Client: The target is thiamine diphosphokinase from an unclassified Wolbachia. Where does my 63-residue minibinder sit on it?

Target sequence: MMQNLHEAFHNHVQCCSIQQQYRSIVVLNGEIPDSSFFKQGIPIIAVDGGANRLLSIDVQPNFVIGDLDSISPNLRTGLSTVYLPDQDYCDFSKAMAHLKTIKLLPSIITGITGGAIDHILQNINVFLSTGSIFYTPAPPMVGYILKKVLPIFLRRKILKYPYLVYRELKYQLKD

Starting binder: MIQFAIVPEIRPDPDVPGGLIIYVYILERDEDGNISIIDEERFFISSEEDMEDYQKWFDDLLN

Consultant: Its first strand pairs with the target strand around V142 and Y144, while its helix lies near target H12. All structures and binding changes here are computed, and none is confirmed by measurement. Each variant is compared with the template, meaning the best design so far.

Client: Would I10P hurt the binder's grip on the target?

Consultant: No, it is predicted to improve it greatly, and this variant becomes the template. The loop isoleucine touches target A8, F9 and H12, while proline keeps only F9. The pose shifts, binder E9 gains a backbone hydrogen bond with target P140, and binder V7 meets target Y144. Proline may stiffen the loop in a shape that extends the pairing.

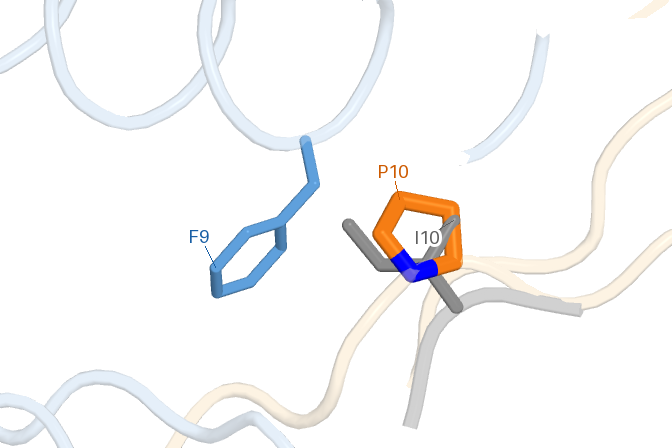
I10P beside target F9, with the old side chain gray, the new one orange and target residues blue. Only one of the repeated predictions is pictured each time, with dashes for its possible hydrogen bonds; a bond that most other predictions lack is treated as absent in the text.

Client: Imagine the template with E9I and R29W. How would its affinity compare?

Consultant: Predicted affinity is far lower. Binder E9 rests on target F9 and P140, and R29, in the second strand, hydrogen-bonds to target N125. Tryptophan probably cannot reproduce arginine's bonds, but the variant has no reliable placement, and neither change can be singled out.

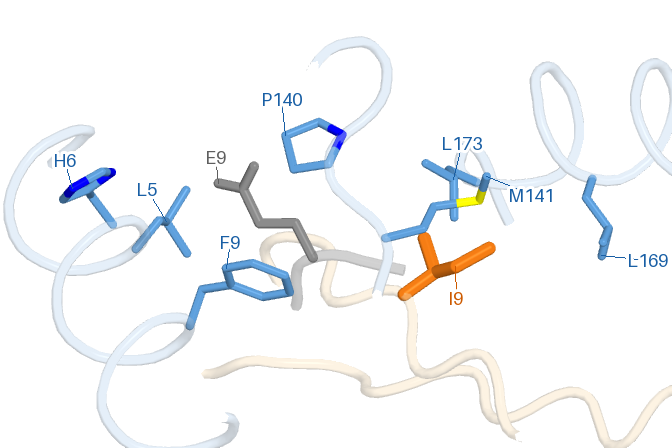
E9I laid onto the earlier pose, near target F9, P140 and M141.

Client: Is L61F harmful or helpful to the complex?

Consultant: Harmful, as modelled. This helix leucine sits against target L146 and L150. Phenylalanine keeps L150 and adds a backbone bond with target K147, but leaves L146, while binder Y54 and F58 lose target H12. The larger ring may nudge the helix aside.

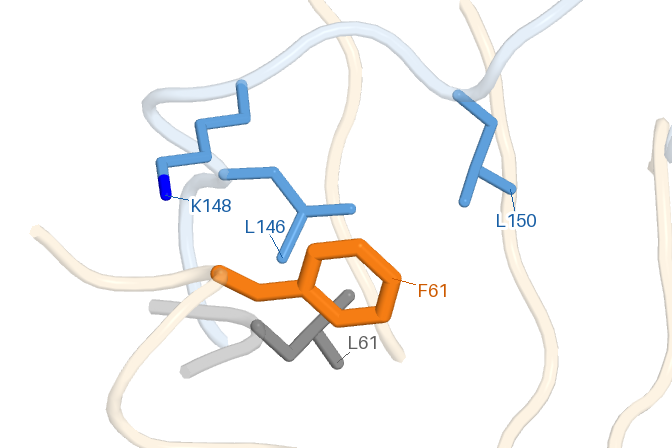
L61F with target L146, K148 and L150.

Client: Would R11F with S36D weaken the grip?

Consultant: Yes, the predicted loss is large. Binder R11, in a loop, only grazes target L5 and D175, and S36, in the third strand, only grazes target L159. The variant cannot be placed with confidence, and such faint contacts do not explain why.

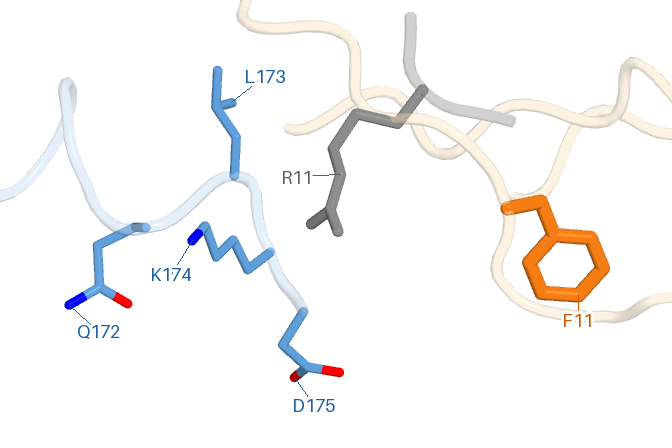
R11F laid onto the earlier pose, near target Q172, L173 and D175.

Client: Suppose only Q55F differs from the template. How does affinity compare?

Consultant: It is expected to be much lower. The helix glutamine lies against target C15. A rigid aromatic ring may not fit there, though the variant's pose is too uncertain to tell.

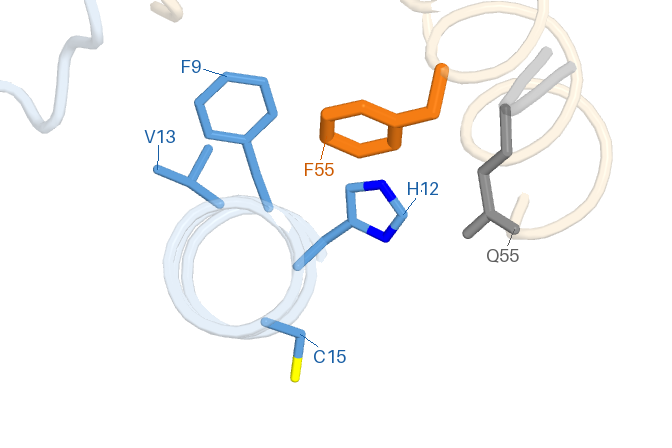
Q55F with target F9, H12, V13 and C15.

Client: Does F58I help or harm the complex?

Consultant: It harms it in the prediction. From the binder helix, phenylalanine spans target H12, C16 and Y144, whereas isoleucine just brushes H12. A new salt bridge between binder D60 and target K148 apparently cannot make up for the ring's broad face.

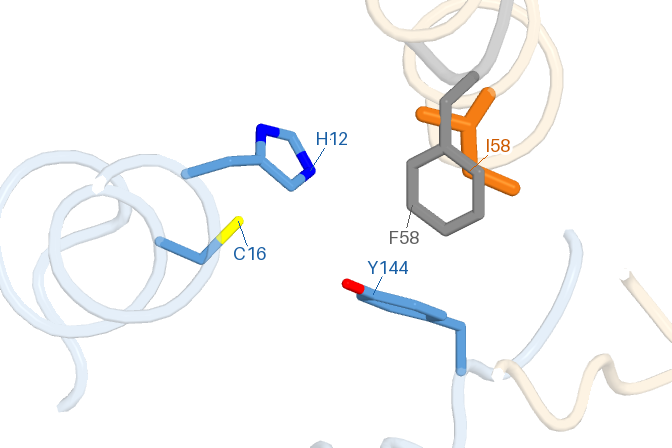
F58I with target H12, C16 and Y144.

Client: Would Q3D with R11Q hurt binding?

Consultant: Yes, predicted binding weakens. In the first strand, aspartate keeps glutamine's hydrogen bonds with target L146 and L150 but stops packing against L150, perhaps because it is shorter. Binder position 11 loses its faint contacts, and the pose shifts. Either change could be responsible.

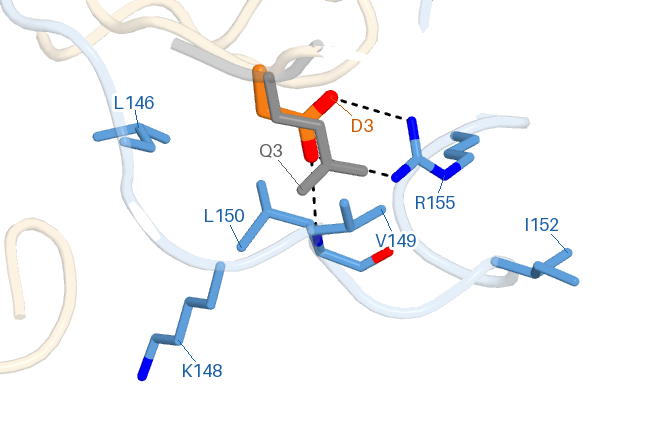
Q3D with target L146, V149 and L150.

Client: Picture the template with just P8F. What happens to affinity?

Consultant: Computed affinity falls. This first-strand proline touches target M141 and L173. Phenylalanine instead meets target F9, V142 and Y144 in a different pose, with a backbone bond to V142. That is normally binder V7's partner, suggesting the strand has slipped.

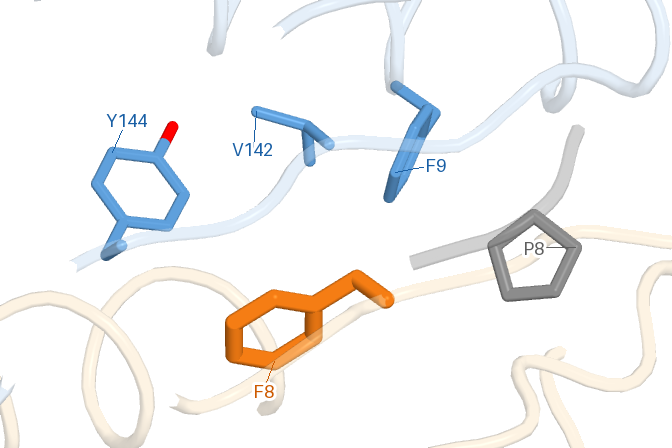
P8F with target F9, V142 and Y144, the old binder laid onto the new pose.

Client: Are I6F and I37V together helpful or harmful?

Consultant: Very harmful, by prediction. In the first strand, phenylalanine keeps target F134 and M141 but loses L169. In the third, valine trades target V165 for L164. The pose shifts, and binder Y54 loses its hydrogen bond to target H12. Crowding by the ring is plausible, but its effect is not isolated.

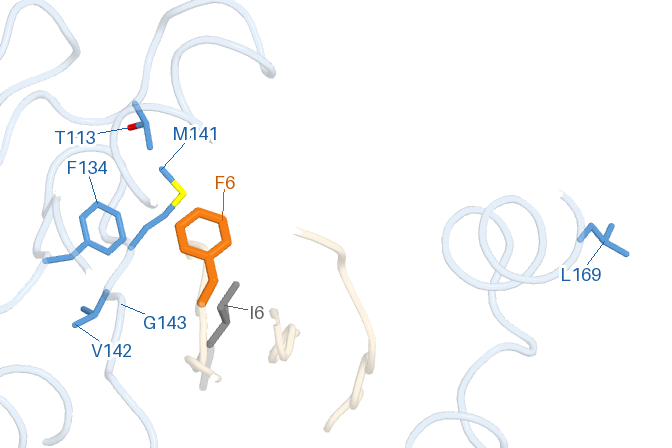
I6F with target F134, M141 and L169.

Client: Would D59H loosen the binder's hold?

Consultant: Yes, sharply in the model. The helix aspartate hydrogen-bonds to target Q19, while histidine lies against target C16 and S17. The first strand also slides: binder F4 replaces Q3 opposite target L146, and binder I2 leaves target L128. The Q19 bond may help position the whole binder.

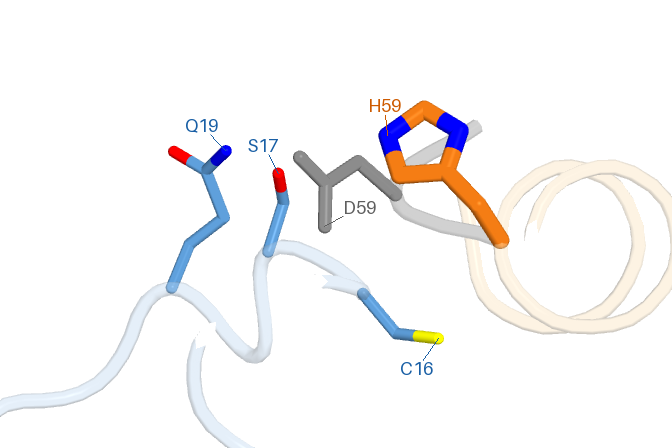
D59H with target C16, S17 and Q19.

Client: Imagine A5S combined with I6F. How would affinity compare?

Consultant: Far lower, as computed. Serine keeps the first strand's backbone bond with target Y144 and adds contact with L146. Phenylalanine holds target L169 but loses F134 and M141, and binder L61 leaves target L146. Both variants containing I6F fare badly, which casts suspicion on it without proof.

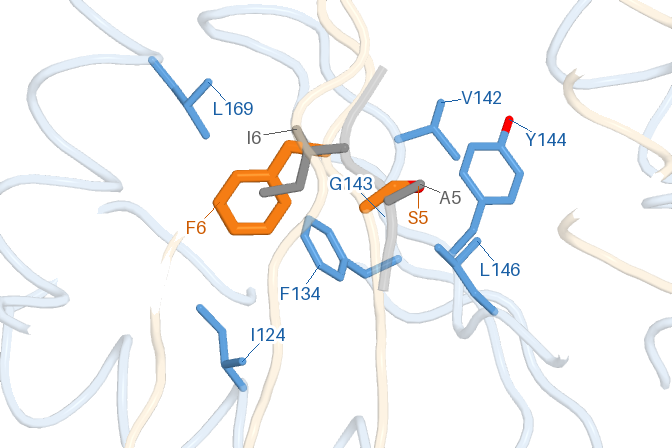
I6F and A5S with target F134, Y144, L146 and L169.

Client: Is I2T harmful or helpful?

Consultant: It is predicted to be very harmful. Isoleucine, early in the first strand, covers target L128, while the smaller, more polar threonine finds no lasting contact. Binder Q3 moves onto L128, and binder F4 takes over the pairing with target L146. This hydrophobic contact seems to keep the strands aligned.

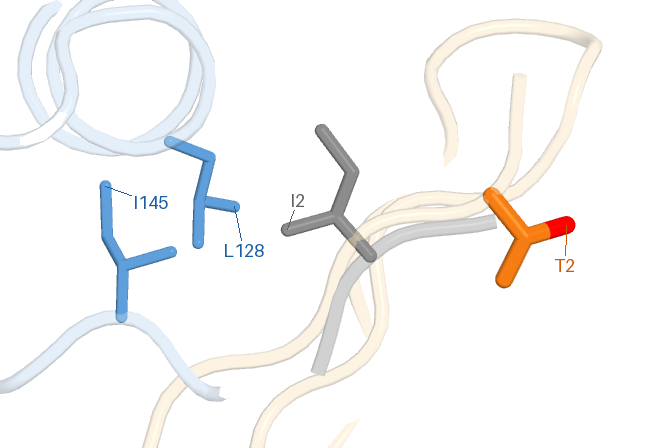
I2T with target L128 and I145.

Client: Would M1V with F44R hurt the grip?

Consultant: No, predicted binding improves, and both changes join I10P in the template. Binder position 1 only skims target V149 before and after, and position 44, in the third strand, has no persistent target contact either way. The pose shifts, but the contacts do not explain the gain.

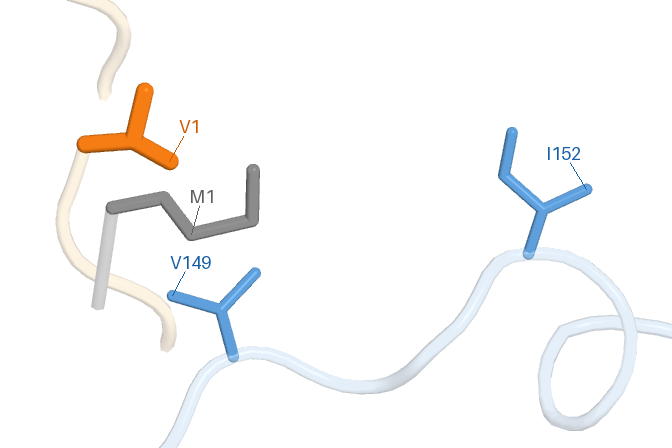
M1V with target V149 and I152.

Client: Suppose the new template differs only by V7I. How does affinity compare?

Consultant: It is predicted to be lower. Isoleucine preserves the first strand's backbone bond with target V142 and its contact with Y144, but loses H12. Binder D60 also loses its hydrogen bond to target K148. Even slightly more bulk may be awkward here.

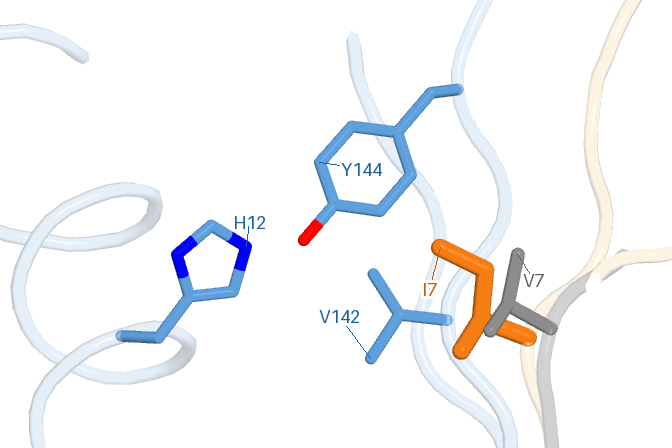
V7I with target H12, V142 and Y144.

Client: Do E9W and N63H help or harm the complex?

Consultant: They harm it, as modelled. Tryptophan keeps the loop's contacts with target F9 and P140 and adds A8 and Y135 in a shifted pose. At the binder's end, asparagine grazes target K147 and K148, and histidine only K148. The added contacts bring no net benefit, and the cause is unclear.

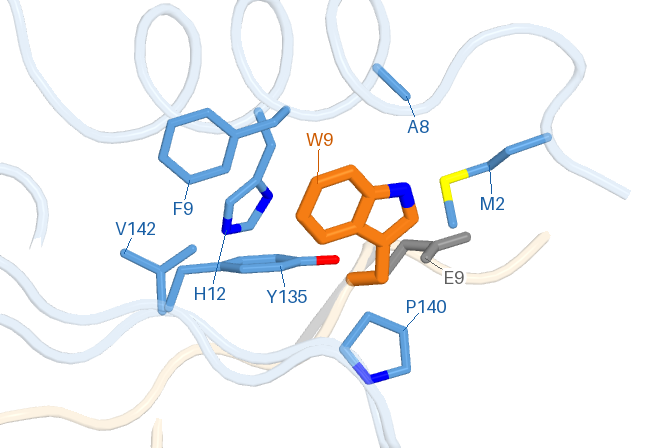
E9W with target A8, F9, Y135 and P140, the old binder laid onto the new pose.

Client: Would L20F weaken the hold?

Consultant: No, binding is expected to hold steady. This second-strand leucine hardly reaches target M2, whereas phenylalanine settles against M2, L5 and A8. That patch seems to tolerate a ring without rewarding it, and the template keeps leucine.

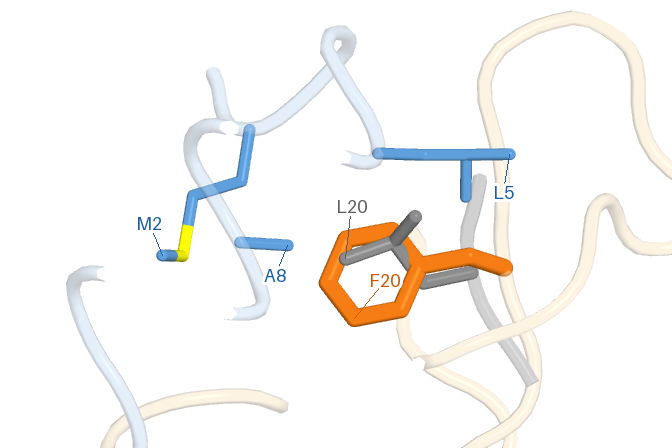
L20F with target M2, L5 and A8, the old binder laid onto the new pose.

Client: Imagine F4R together with D60Y. Where would affinity stand?

Consultant: Far below the template's, by prediction. Binder F4 rests on target I124 and L128, a hydrophobic patch that probably disfavors a charge. Arginine leaves it and pairs with target L146, displacing binder Q3. In the helix, tyrosine loses D60's hydrogen bond to target K148. Both changes may contribute.

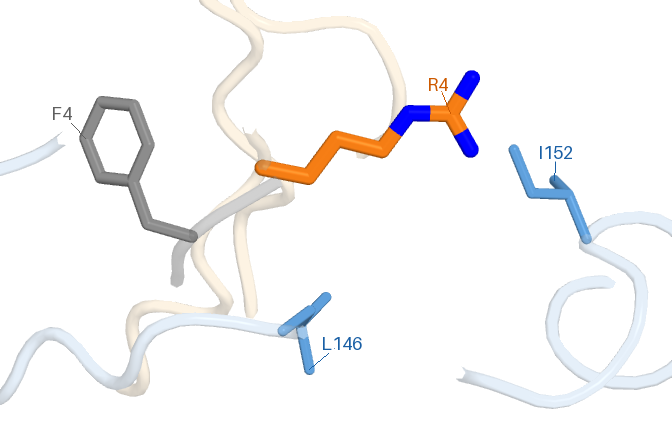
F4R with target L146 and I152, the old binder laid onto the new pose.

Client: Is I6W with G18M harmful or helpful?

Consultant: Strongly harmful in the prediction, with no dependable pose. Binder I6 fits against target F134 and M141, where tryptophan may be too large. Binder G18 has no stable target contact, but its loop may need glycine's flexibility.

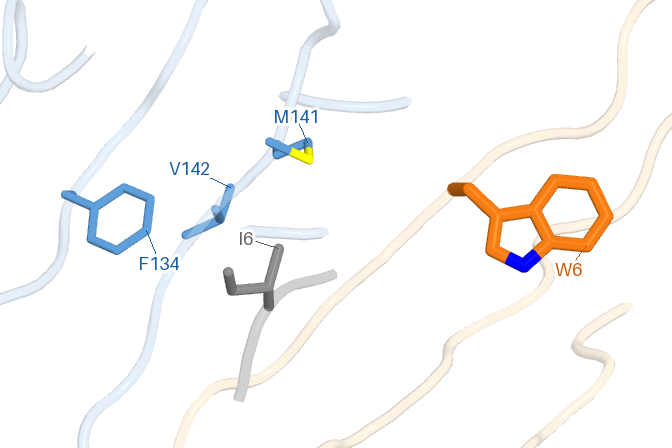
I6W laid onto the earlier pose, near target F134, M141 and V142.

Client: Which design comes out best overall?

Consultant: The one carrying M1V, I10P and F44R, which is predicted to bind far better than the start.

Final binder: VIQFAIVPEPRPDPDVPGGLIIYVYILERDEDGNISIIDEERFRISSEEDMEDYQKWFDDLLN

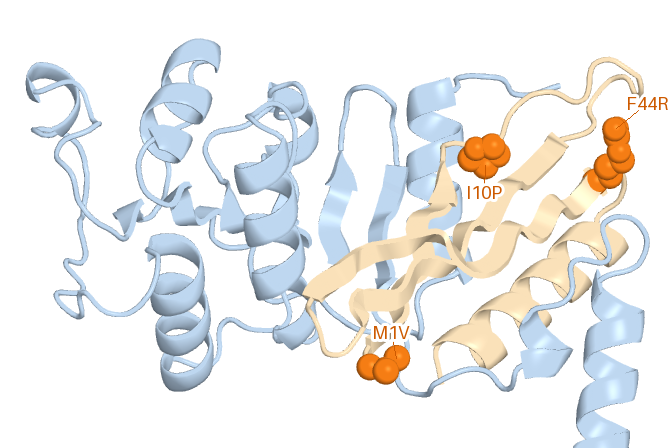
The final complex, with the target pale blue, the binder pale orange and side chains that differ from the start as orange spheres.

Client: So what does this target want from a binder?

Consultant: The predictions favor a well-aligned strand, with backbone bonds from binder Q3, A5, V7 and the loop's E9 to target L146, Y144, V142 and P140, respectively, followed by proline at position 10. They favor hydrophobic binder I2 and F4 against target L128, compact V7 against target Y144, and probably isoleucine at position 6 against target F134 and M141.

On the binder helix, they favor aromatic F58 on target Y144, L61 on target L146 and L150, and aspartate over histidine at position 59. Binder R29 and Y54 add hydrogen bonds to target N125 and H12, and binder E28 forms a salt bridge with target R155.

They disfavor trimming binder I2 or F58, enlarging V7, and putting aromatic rings at positions 8, 55, 61 and probably 6. Keeping the strands aligned appears to matter more than adding contacts.